# Nanobody design against the transcriptional repressor SdpR

Target, bacterial SdpR: MNEVFKALSDPTRRRIIQLLGHGERTAGELAASFDMTKPSMSHHFAVLKEAGLIVSRREGQQIFYALNTTVMEDVLARIWDLFGGAESKGRSDT

Starting nanobody, numbered sequentially along the chain: DVQLQASGGGSVQAGGSLRLSCVASQNLFGLFIMGWYRQVPGSQRERVALIFKTNTNYAGSVEGRFTISRDNAKNSIYLQMNNLKPEDSAVYYCRAIFLGSYWGQGTQVTVSS

Co-folded model of the target and the binder:
């Protein structure tokens, strides 16, 4: 879980995850959404994939990325616990 | 981008009821933390209710009177508002949380004494 949150500390990687919340995307589609070089985007994909946040599949010459929904459920459950768990100890009503 | 369409606002007498609806344009809706916020002019938006899967969280001022619910098949959440009071008058906003926030357009609720 610490590796997952470290991977999400970067705003570009958070945006990649948000885009994949809309469904599967090719590597090319994701890269086109950012004004970045292909090696920079490939680095972000590798970090997310190593953290288990995204999965890939090859279809022909294209690579498709999708969220790992199990890992994402755990991330959002931890965010929810901060609303609930921290609320029981040092309540915040936001 | 997640698009949220809120509806169901209106005018009602104190003690009455309203049901708000919010539909999301999202394939992975079931993963999202969803909720309702409200705002009166000159104030910040305040949380009314949140839902994540079957877990819910309410502001103290609405607990026991408001019920948030979720229908993943329709990509929708609802807010059943019972025993409405004039202080519940506000613009109500639907919110989706997924490593950031997405907001719907507001729907006005007006409660007359």
């Amino acid at each position: 879980m610490n590796e997952v949150f470290k991977a999400l500390s970067d705003p570009t990687r958070r945006r990649i995850i948000q885009l994949l919340g809309h469904g599967e995307r090719t590597a090319g589609e994701l890269a086109a959404s950012f004004d970045m070089t292909k090696p920079s985007m490939s680095h972000h994909f590798a970090v997310l994939k190593e953290a288990g946040l995204i999965v890939s599949r090859r279809e022909g010459q294209q690579i498709f990325y999708a969220l790992n929904t199990t890992v994402m459920e755990d991330v959002l459950a931890r965010i929810w616990d901060l609303f609930g768990g921290a609320e029981s100890k040092g309540r915040s009503d936001t | 981008d997640v698009q949220l369409q809120a509806s169901g606002g209106g005018s009602v007498q104190a003690g009455g009821s309203l049901r708000l609806s919010c539909v999301a344009s999202q394939n992975l809706f079931g993963l999202f933390i969803m909720g309702w916020y409200r705002q009166v002019p000159g104030s910040q938006r305040e949380r009314v209710a949140l839902i994540f899967k079957t877990n819910t969280n309410y502001a103290g001022s609405v607990e026991g009177r408001f019920t948030i619910s979720r229908d993943n098949a329709k990509n929708s959440i609802y807010l059943q508002m019972n025993n409405l009071k004039p202080e519940d008058s506000a613009v109500y906003y639907c919110r989706a949380i997924f490593l950031g926030s997405y907001w719907g357009q507001g729907t006005q609720v007006t409660v007359s004494s």

All structures and binding effects described here were computed, and none was measured.

1. Compared with the starting design, the mutant carrying p.Asn27Arg, p.Leu28Tyr, p.Asn57Lys and p.Arg95Lys showed a predicted gain in affinity. In CDR1, Arg27 traded a hydrogen bond to target His22 for a backbone bond to Gly21 and lay against His22 and Gly23, while the larger Tyr28 added target Thr69 to leucine's contacts with Gly21 and Leu67. In CDR2, Lys57 kept asparagine's contact with target Trp80 and hydrogen-bonded to the backbone of Trp80 and Phe83, plausibly because a long amine suits carbonyls exposed at a helix end. Lys95 made no lasting contact. No single swap could be credited, and all four entered the incumbent, the best design so far.

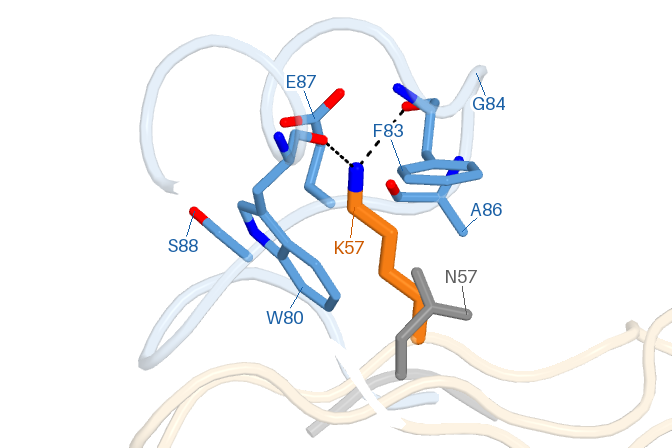
The p.Asn57Lys site near target Trp80, Phe83 and Glu87, with the old side chain gray, the new one orange and target residues blue. Throughout, dashed lines are the polar contacts of just the one model drawn; a bond that most other predictions lack is treated as absent in the text.

2. Following p.Ile33Leu and p.Phe98Lys, the binder was predicted to bind far less tightly than the incumbent. Ile33 in CDR1 had touched target Leu76, Ile79, Trp80 and Phe83, and Phe98 in CDR3 had touched Ile17, Leu67, Met72 and Leu76. The mutant could not be placed reliably. A charge among such nonpolar partners was the likelier culprit, although the swaps were not separated here.

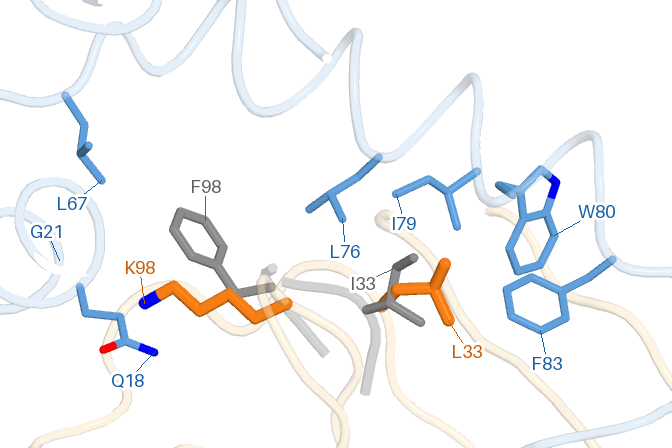
The p.Ile33Leu and p.Phe98Lys sites with target Leu67, Leu76, Ile79, Trp80 and Phe83.

3. With p.Tyr28Met and p.Phe52Trp, predicted binding suffered. Met28 retained target Gly21 but lost Leu67 and Thr69, whereas Trp52 in CDR2 met the same target residues as phenylalanine: Leu76, Ala77 and Trp80. This pointed toward the missing ring at 28, without clearing the bulkier tryptophan.

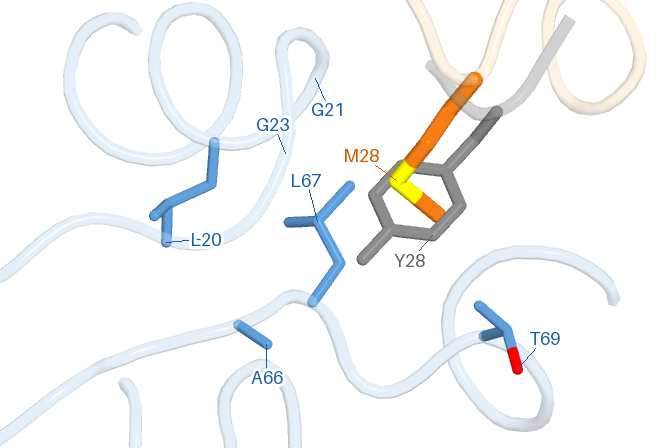
The p.Tyr28Met site with target Gly21, Leu67 and Thr69.

4. For the mutant carrying p.Leu31Ile, p.Thr54Ile, p.Ile97Leu and p.Phe98Ile, modelled association was disfavored relative to the incumbent. The binder shifted, and Ile98 reached only target Leu8, abandoning the patch that phenylalanine had covered. Ile31 added target Met72, Leu97 kept Phe83, and position 54 stayed out of contact. Loss of the ring at 98 was a plausible, though unisolated, cause.

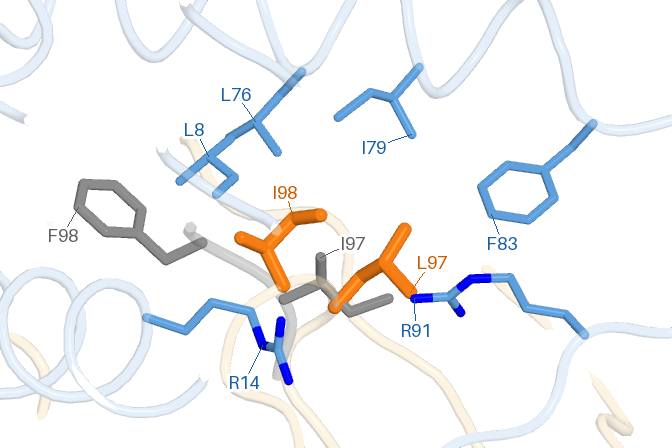
The p.Phe98Ile and p.Ile97Leu sites with target Leu8, Leu76, Ile79 and Phe83, the old binder laid onto the new pose.

5. The predicted outcome of p.Ile97Tyr for engagement of the target was an improvement. Isoleucine at this CDR3 position had reached only target Phe83, but tyrosine also reached Leu76 and Ile79. Neighboring Phe98 gained contact with target Gln18, including a backbone hydrogen bond. The broad ring probably covered more of the helix's nonpolar face, and this mutant became the incumbent.

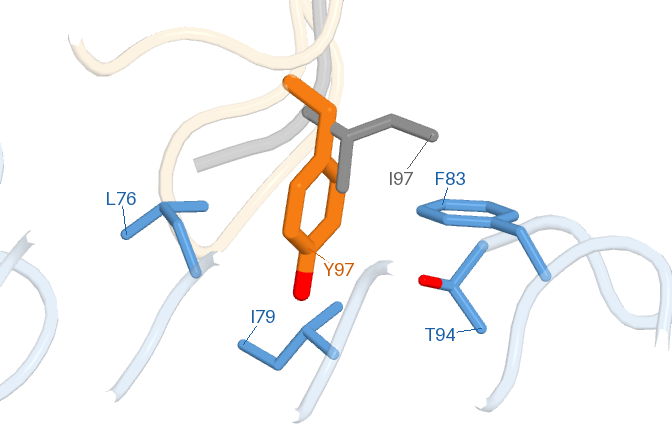
The p.Ile97Tyr site with target Leu76, Ile79 and Phe83.

6. Basically, p.Ile51Val left predicted binding about where it was. Both side chains at this CDR2 position only grazed target Trp80, so removing one carbon apparently cost little. The incumbent stayed.

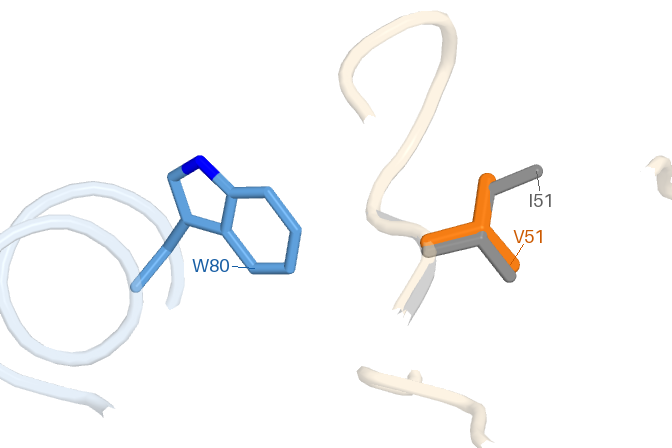
The p.Ile51Val site with target Trp80.

7. Compared with the incumbent, the mutant carrying p.Arg27Tyr, p.Leu31Val, p.Asn55His and p.Tyr102Arg showed a large predicted loss of affinity. Tyr27 added contacts with target Gly21 and Gly23, and His55 still met Trp80, but the shorter Val31 lost Glu73. In CDR3, Arg102 gave up tyrosine's hydrogen bond to target Gln18, Phe98 lost its own bond there, and Tyr97 left Leu76 and Ile79. A loosened CDR3 may have outweighed the new CDR1 contacts.

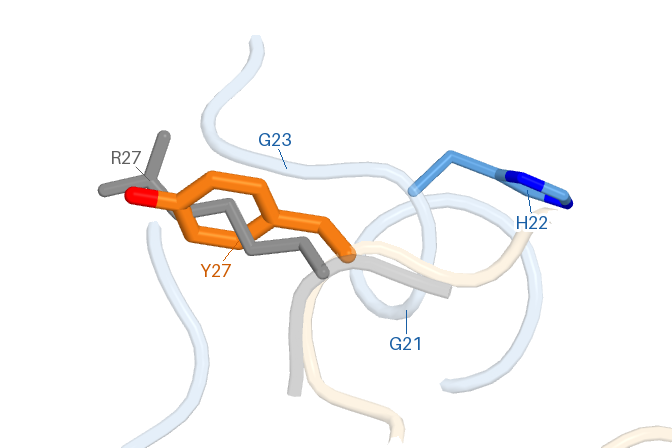
The p.Arg27Tyr site with target Gly21, His22 and Gly23.

8. Following p.Arg27His and p.Leu99Lys, the binder was expected to bind far less tightly. Arg27 had rested against target His22, while Leu99 in CDR3 had touched Leu8 and Ile17 and made a backbone hydrogen bond with Gln18. No trustworthy pose emerged. Lysine would probably fit poorly on that nonpolar spot, close to the target's positive Arg14 and Arg15, but His27 could have contributed.

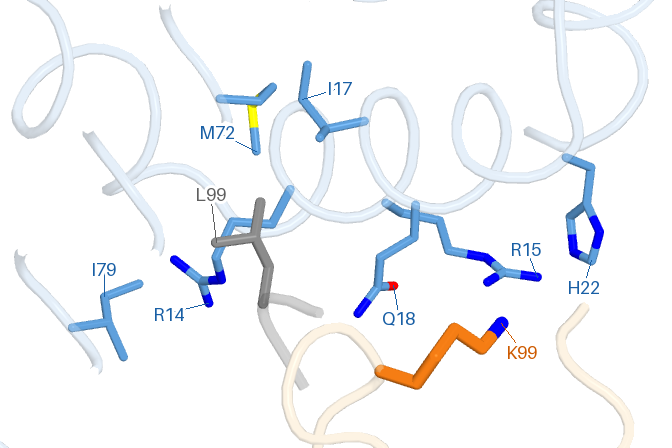
The p.Leu99Lys site with target Arg14, Arg15, Ile17 and Gln18, the mutant laid onto the earlier design's pose.

9. With p.Phe32Leu and p.Ser101Asp, predicted binding improved. Neither Leu32 in CDR1 nor Asp101 in CDR3 held a lasting contact, and of the old residues only serine had brushed the target, at Thr94. Elsewhere, Tyr28 gained a backbone bond to target Gly21, Leu31 exchanged Thr69 for Met72, Asn55 reached Glu87, and Phe98 lost Leu67. Direct contacts did not explain the gain, which may have come from the loops settling differently. Both swaps joined the incumbent.

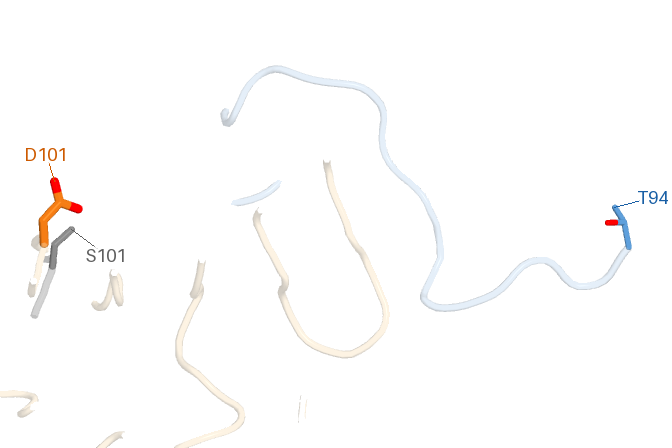
The p.Ser101Asp site with target Thr94.

10. For the mutant carrying p.Tyr28Ile, computed association was disfavored relative to the incumbent. Ile28 preserved the backbone bond and contact with target Gly21 but, like methionine earlier, missed Leu67 and Thr69. This lone swap suggested that tyrosine's ring was useful for spanning those residues.

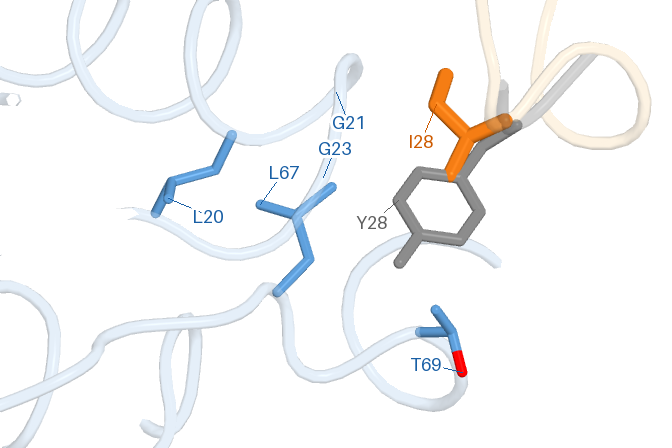
The p.Tyr28Ile site with target Gly21, Leu67 and Thr69.

11. The predicted outcome of p.Phe98Lys alone was a large loss. Phenylalanine had sat among target Ile17, Gln18, Gly21, Met72 and Leu76, bridging two helices, whereas lysine merely skimmed Gln18, Gly21 and Leu76 and lost the backbone bond to Gln18. A flexible, charged chain apparently could not replace the flat nonpolar ring, which could also account for mutant 2.

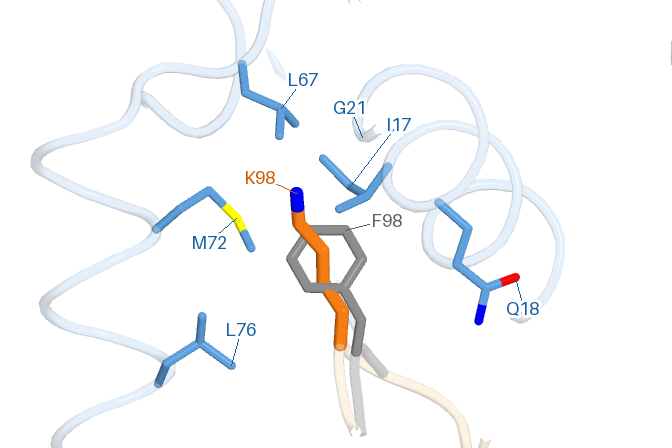
The p.Phe98Lys site with target Ile17, Gln18, Gly21, Met72 and Leu76.

12. In essence, p.Tyr58Phe pushed predicted binding neither up nor down. Tyrosine, at the edge of CDR2, had scarcely reached target Ala86, and phenylalanine made no lasting contact. The hydroxyl seemed dispensable, and the incumbent stayed.

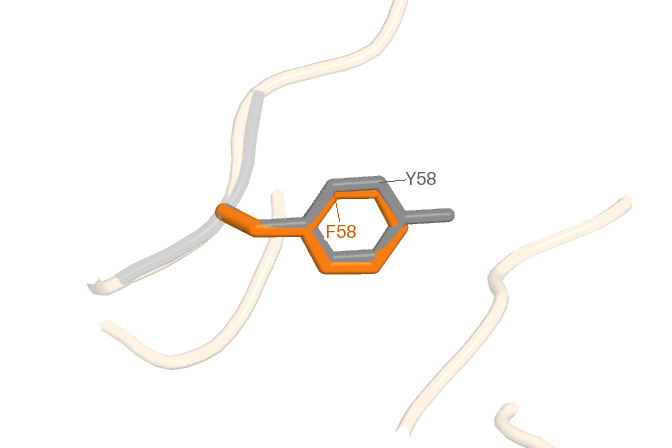
The p.Tyr58Phe site, the old binder laid onto the new pose, with no target residue near enough to draw.

13. Compared with the incumbent, the mutant carrying p.Phe52Lys, p.Asn55His, p.Thr56Ser and p.Lys57Asn showed a large predicted loss of affinity. The pose moved, and Lys52 formed a salt bridge with target Asp81 in place of phenylalanine's contacts with Leu76, Ala77 and Trp80. Positions 55 to 57 all disengaged, giving up hydrogen bonds to target Trp80, Phe83, Glu87 and Ser88. One new ion pair apparently could not compensate for so much of CDR2's grip.

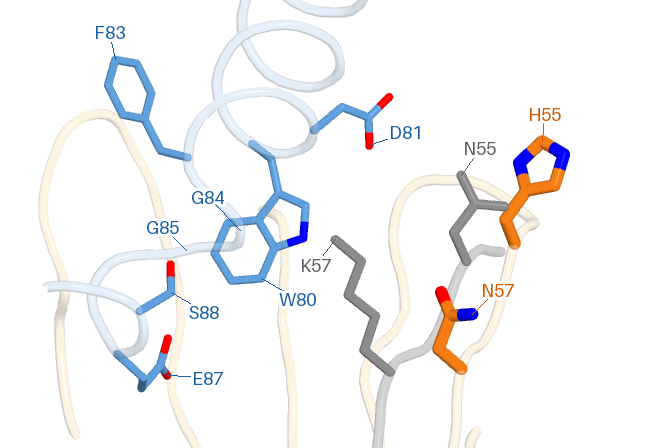
The p.Lys57Asn and p.Asn55His sites with target Trp80, Asp81, Phe83, Glu87 and Ser88.

14. Following p.Leu50Ile, p.Phe52Tyr, p.Phe98Gly and p.Leu99Ile, the binder was predicted to bind far less tightly. In CDR2, Ile50 and Tyr52 kept their predecessors' partners around target Trp80. Gly98, lacking a side chain, hardly met the target, and Ile99 kept Ile17 and gained Met72 but lost Leu8 and Arg14. Both CDR3 backbone bonds to target Gln18 disappeared, so the damage probably lay in that loop.

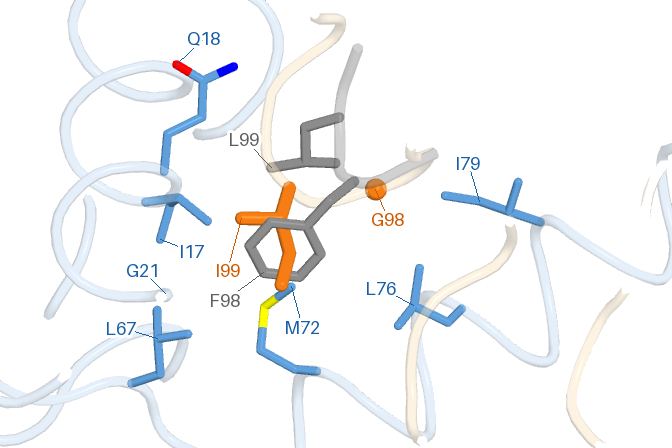
The p.Leu99Ile and p.Phe98Gly sites with target Ile17, Gln18, Met72 and Leu76.

15. With p.Tyr28Phe, p.Ile33Gly, p.Phe98Leu and p.Tyr102Val, predicted binding suffered severely. The swaps removed a hydroxyl near target Thr69, the side chain touching Ile79 and Trp80 from CDR1, the ring between the two helices, and the tyrosine bonded to Gln18. No dependable pose was obtained, so the blame could not be divided.

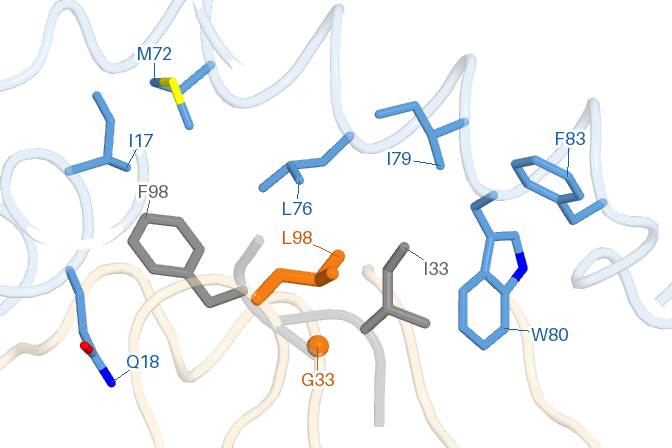
The p.Phe98Leu and p.Ile33Gly sites with target Ile17, Met72, Leu76, Ile79 and Trp80.

16. For the mutant carrying p.Gly100Leu, modelled association was disfavored relative to the incumbent. Leucine, like glycine, only brushed target Gln18, yet the adjacent Phe98 and Leu99 both lost their backbone bonds to it. Glycine probably allowed a CDR3 turn that a larger residue disturbed.

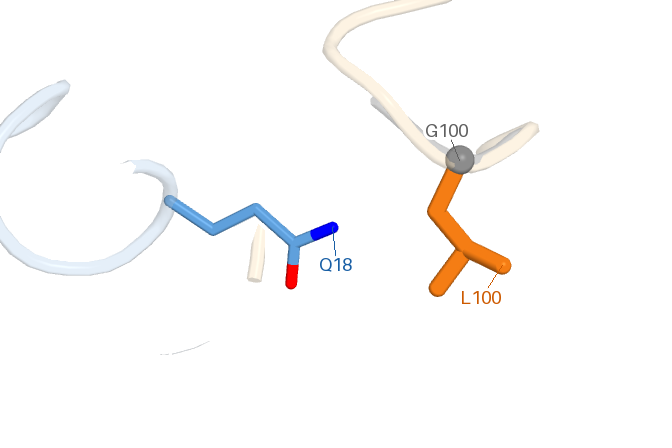
The p.Gly100Leu site with target Gln18.

17. The predicted outcome of p.Asn55Leu was essentially no change. Leucine still lay against target Trp80 and Glu87 but lacked asparagine's hydrogen bond to Glu87. Either that bond was worth little or extra nonpolar contact offset it, and the swap was not kept.

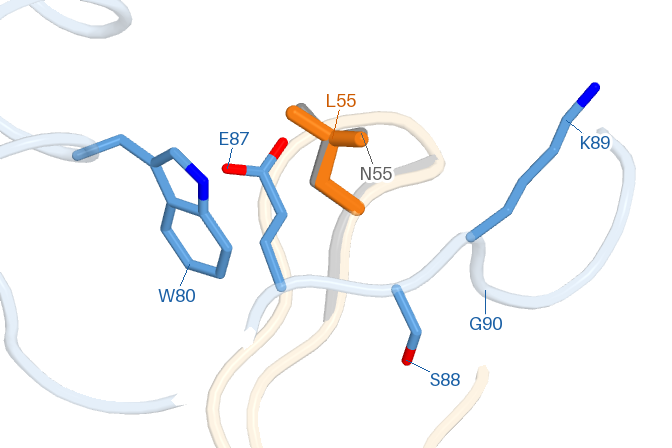
The p.Asn55Leu site with target Trp80, Glu87 and Ser88.

The overall best was mutant 9, which combined p.Asn27Arg, p.Leu28Tyr, p.Phe32Leu, p.Asn57Lys, p.Arg95Lys, p.Ile97Tyr and p.Ser101Asp. It was predicted to bind far better than the starting design, with a confidently modelled interface.

Its sequence: DVQLQASGGGSVQAGGSLRLSCVASQRYFGLLIMGWYRQVPGSQRERVALIFKTNTKYAGSVEGRFTISRDNAKNSIYLQMNNLKPEDSAVYYCKAYFLGDYWGQGTQVTVSS

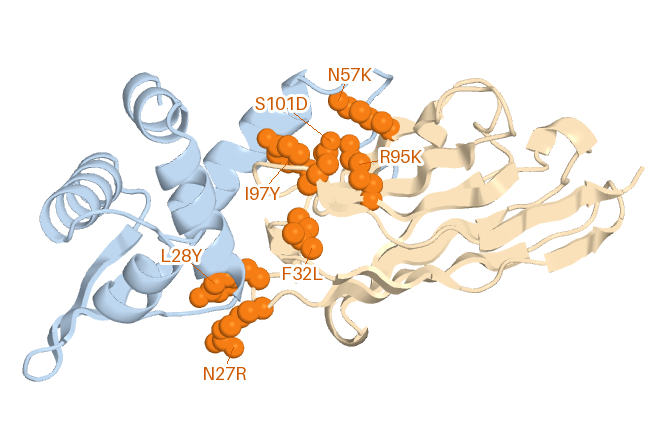
The whole final complex, with the target pale blue, the binder pale orange and side chains that differ from the start as orange spheres.

The predictions favored nonpolar coverage of two target helices, one bearing Ile17 and Gly21, the other Met72, Leu76, Ile79 and Trp80. Single swaps supported aromatic rings at three binder positions: Phe98 between the helices, Tyr97 against Leu76 and Ile79, and Tyr28 across Gly21, Leu67 and Thr69. Binder Ile33, Leu50, Phe52 and Leu99 supplied further nonpolar contact, although they were only ever changed in combination.

Around this core, the favored design made hydrogen bonds from CDR3 to target Gln18, apparently helped by Gly100, and from Lys57 to the backbone of target Trp80 and Phe83. Untested salt bridges joined binder Asp1 to target Arg15 and binder Lys53 to target Glu73. Binder positions 51, 55 and 58 tolerated the single swaps tried. The predictions argued against lysine at 98, nonaromatic residues at 28 and bulk at 100, and, less certainly, against charge at 52 or 99 and smaller side chains at 98.